# Editing a minibinder against a Salinicola transporter

The starting design is a 66-residue minibinder that lays its second helix and part of its sheet against a helical stretch of the target, a transporter from Salinicola (possibly just one domain of it).

Target sequence: MKKTLIASSCLIGLLTLGGCATGSQPENYAERTPGAKVEDSSIQSKIFDALNAADARYGDAHVNVDSYNSNVLLTGQVPSDELKQRATEIARNVRSVRQVHNELMVSANTPVSQRMTDTWITGRIKANLVANEDLDANLIRVITENGTVYLMGLVTQQQASQATAAASGVGGVQRIVKVFEYLN

Starting design: EKLSIDLIVYEKDGKIKFKAYSKNKKLLKEFKKFIEEKEKKGDPEKVFVKLNLLMKKGVPIKIKFQ

Computed backbone of the complex, before any changes:
């Protein structure tokens, strides 16, 4: 079962090797802390719940909420510009959200056939990232929505370039949107 | 038999599903188990990740979207 190794090995290594004697130093490179991952999951759930509580039309729409280090990406389709604009305000009101990238389209929901294609594109991009020995694929969140690929992560400029190249090489990709936070 | 996988990708109840075929019985059994696990977890993209990694290693794979 080594194909899930990537996710599990990230969790195990952080708590024991972080040995900071002096306290408040940030994590040395790239990977989210376990606390940041828990916070991102909480943010995603809270935004999703807040959208559904605010208006039933969000539940009828196709809305994805992705959070990486509390930077939020909204993708999918909503039926009106009002709902698109409100989604940003709802997301910003959730505690700990640092930034909201609203990439929602005002249109009808995409059909399941398009979602199959988007999932296939995501799988190809992730396979390219995994095959790259110079890049830890766990650093990159890949979302494909209606042929547009969104790349999220906490990365160097070189890592962002490698991730973009991995996405660019995949057939069916119509547009790449970089939603990175850069390490310096 | 040689390692190969034929795969049908389809939709049921709004979810992505897979049917796998192979003349290699061992490969088929292992891959079906993997598919079932990922379908239960609602994580069909990982089936595609595995398929693309196998293709990079030279395993013949044919995919049909229904």
């Amino acid at each position: 079962m080594k194909k899930t190794l990537i996710a599990s090995s990230c969790l195990i290594g952080l708590l024991t090797l972080g040995g900071c004697a002096t306290g408040s130093q940030p994590e040395n490179y790239a990977e989210r802390t376990p606390g940041a991952k828990v916070e991102d999951s909480s943010i995603q759930s809270k935004i999703f719940d807040a959208l559904n509580a605010a208006d039933a039309r969000y539940g009828d729409a196709h809305v994805n909420v992705d959070s990486y280090n509390s930077n939020v990406l909204l993708t999918g389709q909503v039926p009106s510009d009002e709902l698109k604009q409100r989604a940003t305000e709802i997301a910003r009101n959730v505690r700990s959200v640092r930034q909201v990238h609203n990439e929602l389209m005002v249109s009808a929901n995409t059909p399941v056939s398009q979602r199959m294609t988007d999932t296939w594109i995501t799988g190809r991009i992730k396979a390219n990232l995994v095959a790259n020995e110079d890049l830890d694929a766990n650093l990159i969140r890949v979302i494909t929505e209606n042929g547009t690929v969104y790349l999220m992560g906490l990365v160097t400029q070189q890592q962002a370039s490698q991730a973009t190249a991995a996405a660019s090489g995949v057939g069916g990709v119509q547009r790449i949107v970089k939603v990175f936070e850069y390490l310096n | 038999e040689k390692l190969s996988i034929d795969l049908i990708v389809y939709e049921k109840d709004g979810k992505i599903k897979f049917k796998a075929y192979s003349k290699n019985k061992k490969l088929l059994k292992e891959f079906k188990k993997f598919i079932e696990e990922k379908e239960k977890k609602g994580d069909p993209e990982k089936v595609f990740v595995k398929l693309n990694l196998l293709m990079k290693k030279g395993v013949p794979i044919k995919i049909k979207f229904q």

Binder residues F48, N52, I63 and F65 gather around target W120, while E11 and I16 cover target V112, M116 and T119. Binder E45 forms a salt bridge with target K126, V49 and L53 follow the target helix from G123 to V130, and K56 reaches target N128 and A131.

All structures and binding outcomes here are computed, not measured. Each candidate is built on and compared with the reference, the best design so far.

## I16W/F48L

After I16W/F48L, the binder is predicted to lose much of its affinity. In the reference, I16 touches target M116 and T119, and F48 touches T119 and W120. The candidate has no reliable pose, so crowding by tryptophan and loss of the phenyl ring are only possible explanations.

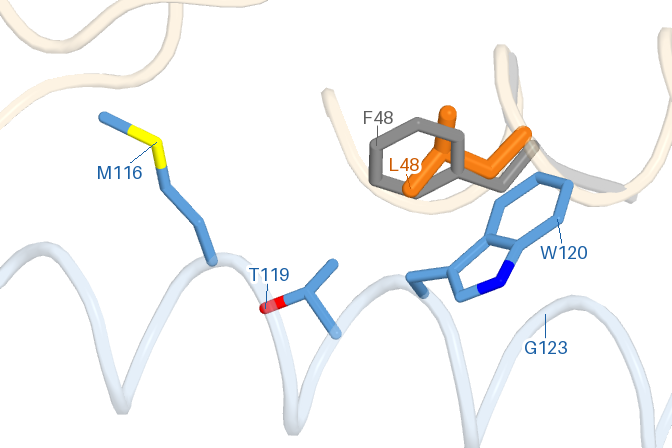
F48L overlaid on the earlier pose near target M116, T119 and W120, with the old side chain gray, the new one orange and target residues blue. Dashes in these pictures mark polar contacts in a single prediction; the text goes by what most predictions agree on, which may be fewer bonds.

## K46E/N52L

Predicted binding under K46E/N52L is greatly improved. K46 had no stable contact, whereas E46 forms a salt bridge with target K126. L52 keeps asparagine's contacts with target W120 and R124 and adds A127. Complementary charge and a nonpolar side chain on a largely nonpolar patch could both contribute.

The pose shifts, bringing binder P44 onto target T119, while L53 leaves A127 and K56 loses its hydrogen bond and packing with N128. Both edits enter the reference.

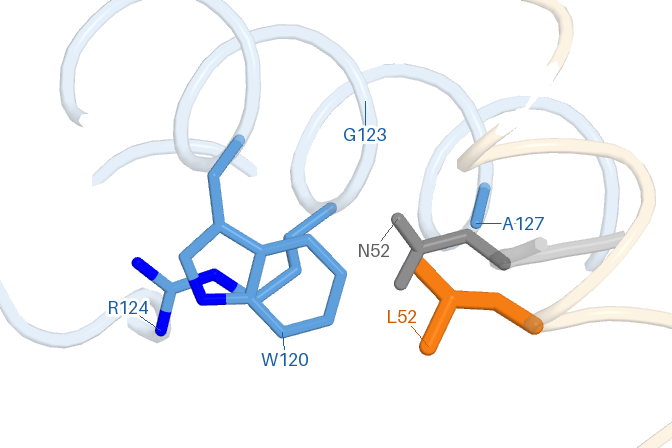
N52L beside target W120, R124 and A127.

## E11F/E45N

The binder is changed by E11F/E45N, and a large impairment is predicted. F11 adds target M116 to its V112 contact, but N45 offers target K126 only a hydrogen bond where glutamate made a salt bridge, and the pose moves. The lost charge may outweigh the added packing.

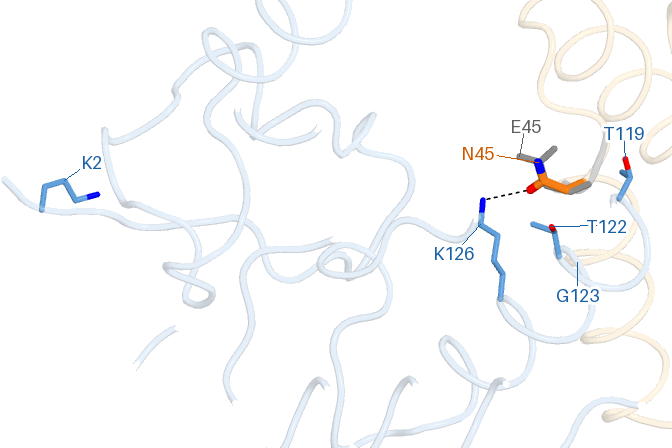
E45N near target T122 and K126.

## E11R/E46D

Against the target, E11R/E46D makes for a much worse binder in the prediction. One edit reverses the charge beside target V112, and the other shortens an acid paired with target K126. No dependable pose emerges to show which matters.

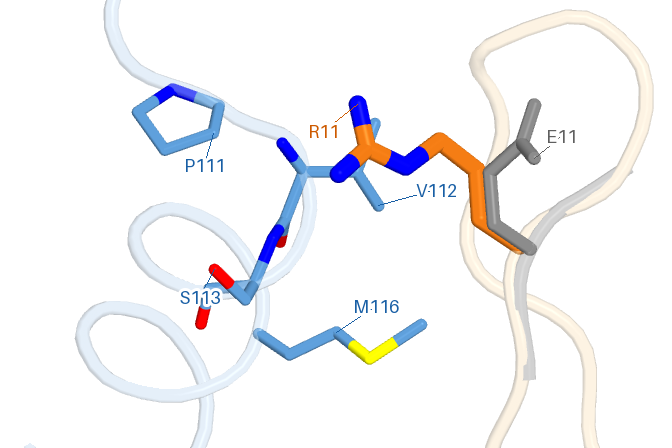
E11R overlaid on the earlier pose near target V112 and M116.

## E39R/F65L

Once E39R/F65L is in the sequence, expected affinity is far lower. E39, in the first helix, has no lasting target contact, whereas F65 rests against target W120. Losing that aromatic partner is a plausible cause, though the candidate's pose is too uncertain to confirm it.

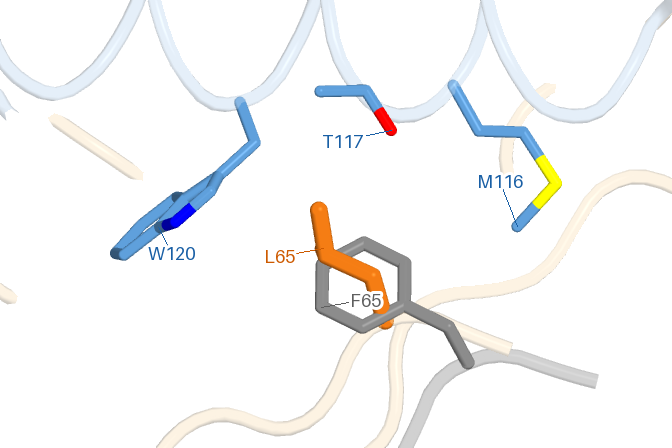
F65L near target M116 and W120.

## E45D/M55Q

After E45D/M55Q, the binder shows a predicted gain in affinity. D45 keeps the target T122 contact and the K126 salt bridge, though it no longer packs against that lysine. Neither M55 nor Q55 steadily touches the target. The pose adjusts and binder K56 settles against target A131. The shorter acid may suit this placement, but the polar swap at 55 could also contribute. Both edits are carried forward.

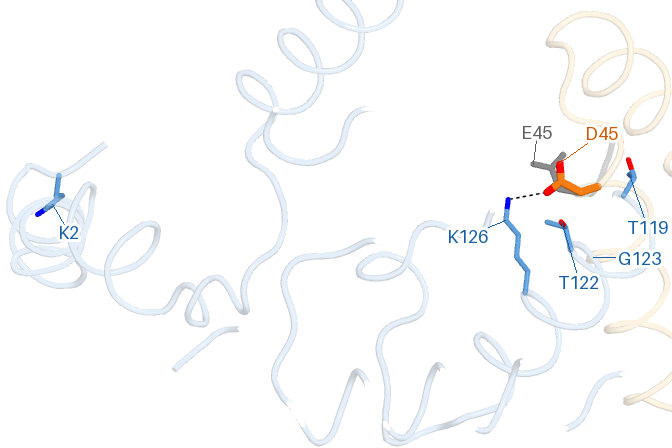
E45D beside target T122 and K126.

## F48I/I63V

Modelled binding under F48I/I63V is impaired. I48 stays on target W120 but trades T119 for G123, and V63 still reaches W120. Binder D45 gains packing with target K126, while I16 loses T119 and K56 loses A131. The two smaller side chains probably fill the space around the tryptophan less well.

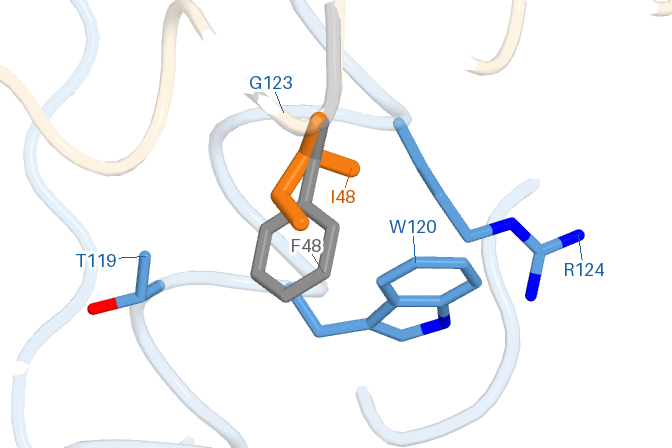
F48I among target T119, W120 and G123.

## E46S/F48L

With E46S/F48L, the predicted result is severe impairment. Serine cannot form a salt bridge with target K126, and leucine removes the ring lying against target T119 and W120. Either could matter, and the model finds no trustworthy pose.

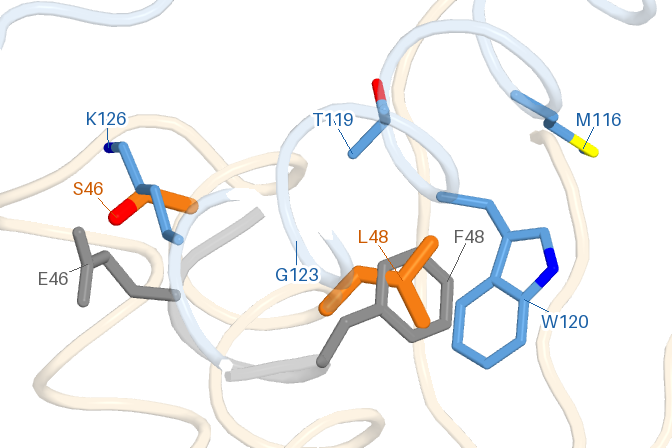
E46S and F48L overlaid on the earlier pose near target T119, W120 and K126.

## P44D/V49Y

P44D/V49Y makes for a far weaker predicted binder. D44 only grazes target T119, which proline packed against. V49 sat over target G123 and K126, while the larger Y49 leaves G123 and extends to A127 and V130. Binder I16 swaps T119 for R115, L53 loses V130 and K56 loses A131. Glycine lets a partner helix approach closely, and tyrosine may be too bulky for that fit.

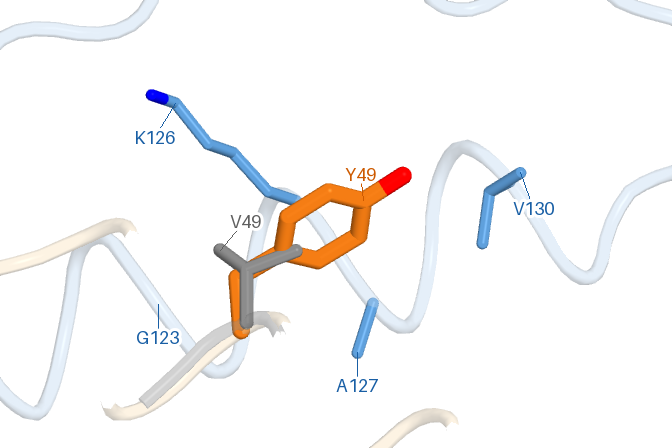
V49Y near target G123, K126, A127 and V130, with the old binder overlaid on the new pose.

## E11I/F48M

Once E11I/F48M is in place, computed affinity is much lower. The edits put a branched hydrophobe where glutamate met target V112, and a flexible chain where a ring met T119 and W120. Without a credible pose, contacts cannot explain the loss.

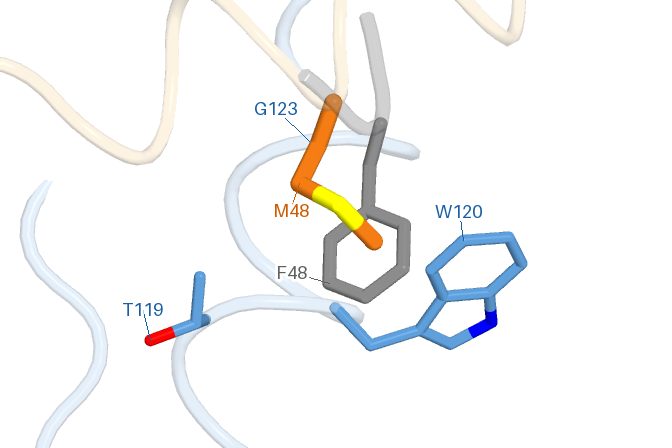
F48M near target T119 and W120.

## E11T/D45N

After E11T/D45N, a loss in affinity is expected. T11 keeps target V112, and both it and binder F65 pick up M116. N45 resembles aspartate in shape and stays on target T122, but the K126 salt bridge becomes a hydrogen bond. This again suggests that charge matters at 45.

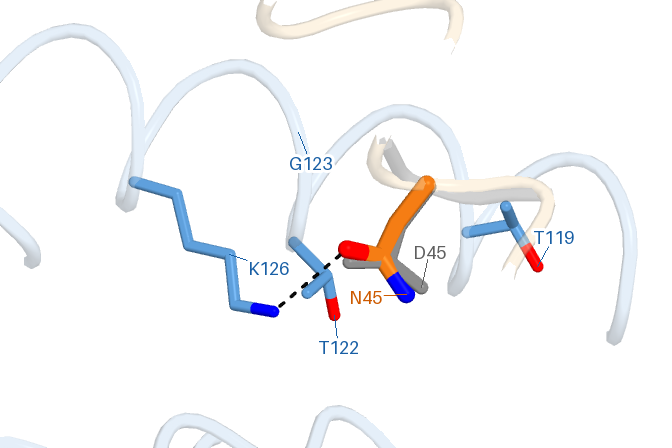
D45N beside target T122 and K126.

## F48M/L52I

Predicted binding under F48M/L52I is heavily impaired. M48 retains target T119 and W120, but I52 exchanges W120 for G123 while keeping R124 and A127. Binder I16 also leaves T119, and K56 leaves A131. Isoleucine branches nearer the backbone than leucine, which may keep it from the tryptophan, and methionine lacks the ring's flat face.

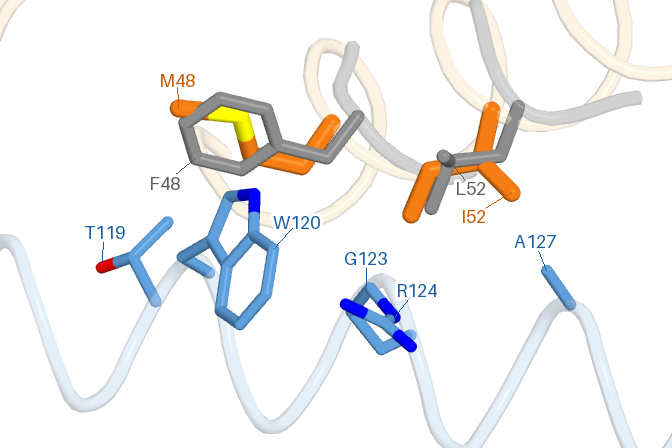
L52I and F48M along target T119, W120, G123, R124 and A127.

## E11M/F65L

The binder takes on E11M/F65L, and the prediction is weaker binding. M11 adds target M116 to V112, but L65 no longer holds the contact with W120. Extra packing at the edge apparently fails to make up for an aromatic contact at the centre.

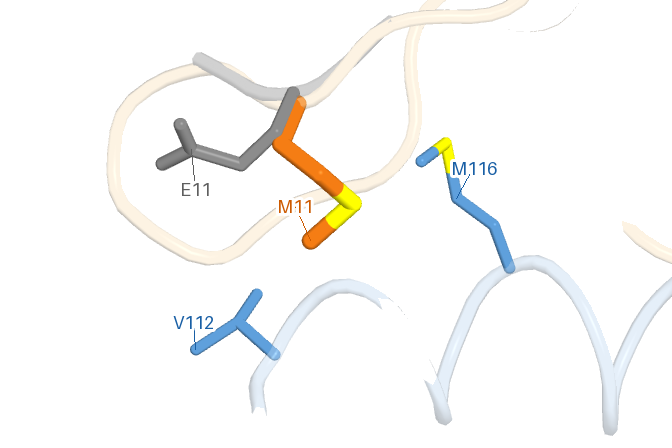
E11M near target V112 and M116, with the old binder overlaid on the new pose.

## D45S/F48Y

Against the target, D45S/F48Y gives a worse modelled binder. S45 keeps target T122 and hydrogen-bonds to K126, while Y48 keeps T119 and W120. The pose shifts and binder D43 forms a salt bridge with K126. That bridge may be an inadequate substitute for the one lost at 45, or the tyrosine hydroxyl may carry its own cost.

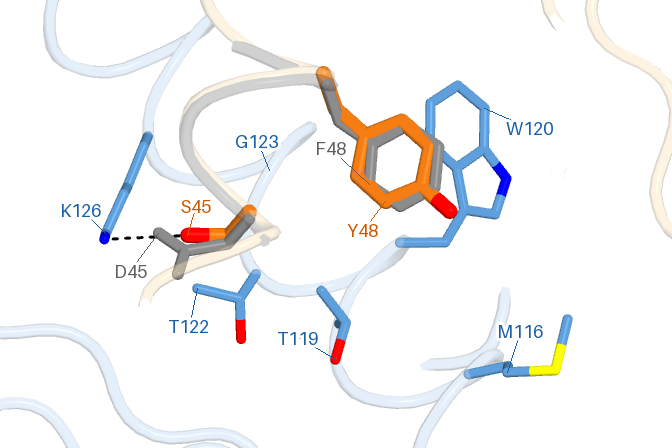
D45S and F48Y near target T119, W120, T122 and K126.

## F48V/L52A

Once F48V/L52A is introduced, predicted affinity falls steeply. V48 touches target W120 and G123 but loses T119. A52 gives up W120 and R124 and only brushes A127. Shrinking both side chains likely leaves the hydrophobic centre underfilled.

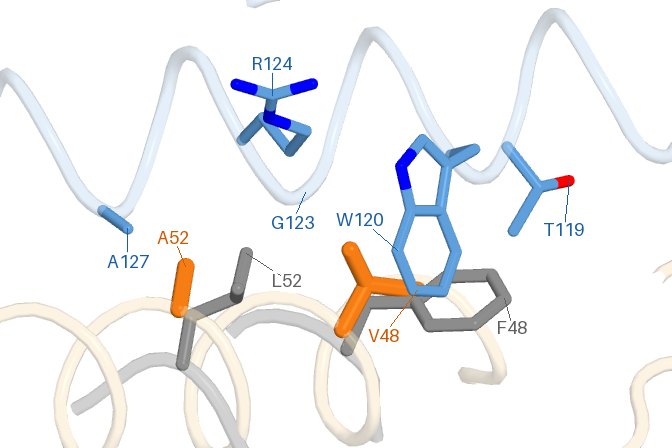
F48V and L52A facing target T119, W120, R124 and A127.

## P44V/F48G

After P44V/F48G, the binder is expected to show a large loss in affinity. Both original residues contact target T119. Glycine removes the side chain against W120 and may also destabilize the binder's helix, but no reliable pose is available to check.

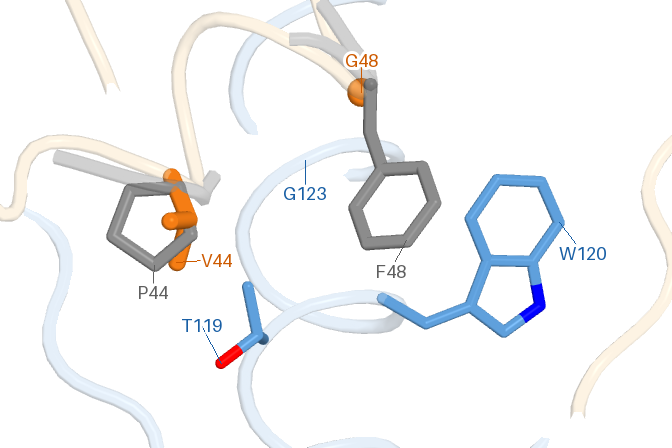
F48G and P44V overlaid on the earlier pose near target T119 and W120.

## P44D/D45E

Predicted binding under P44D/D45E is roughly preserved, and the reference stays. D44 again makes little contact with target T119. E45 keeps T122 and the K126 salt bridge and regains packing on that lysine. Either acid seems workable at 45, and the tolerance of P44D here points to V49Y as the likelier problem in their earlier pairing.

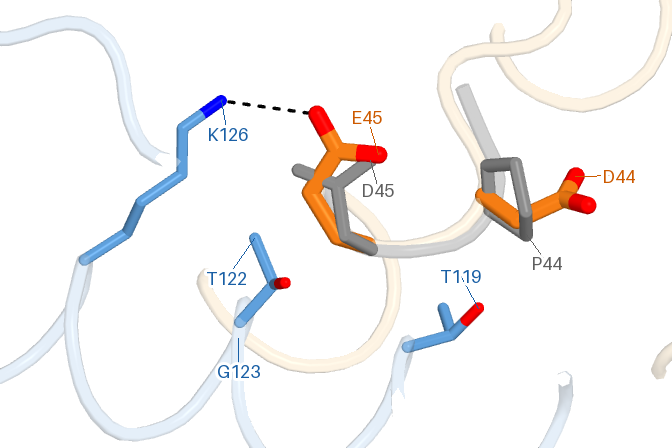
D45E and P44D near target T119, T122 and K126.

## What the predictions favor

The best design carries E45D/K46E/N52L/M55Q. It has a confidently modelled interface and is predicted to bind far better than the start.

Final design: EKLSIDLIVYEKDGKIKFKAYSKNKKLLKEFKKFIEEKEKKGDPDEVFVKLLLLQKKGVPIKIKFQ

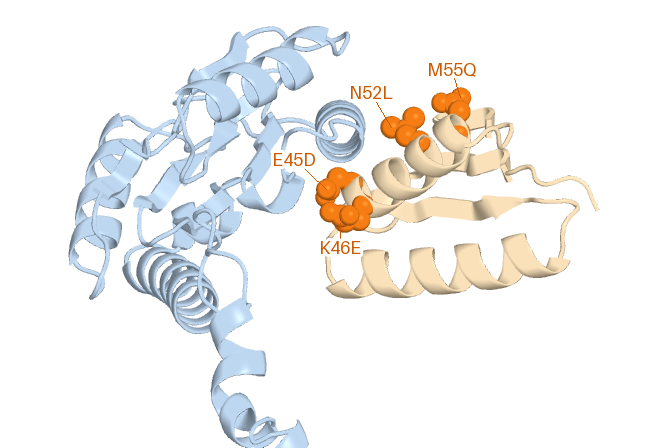
The whole final complex, with the target pale blue, the binder pale orange and side chains that differ from the start as orange spheres.

Because edits came in pairs, preferences at single positions remain inferences. The predictions favor a well-filled hydrophobic cluster around target W120, with phenylalanine at binder positions 48 and 65, leucine at 52 and isoleucine at 63. Every candidate replacing one of these fares worse, even with a similar side chain.

Target K126 appears to want acids opposite it: aspartate or glutamate at binder 45, and glutamate at 46. Compact V49 suits the surface over target G123, while binder I16, L53 and K56 extend the interface from target M116 to A131.

The changes to avoid are neutralizing the acids at 45 and 46, trimming the cluster around target W120 and adding bulk at 49. No candidate replacing binder E11 improves predicted binding, even when it gains contact with target M116.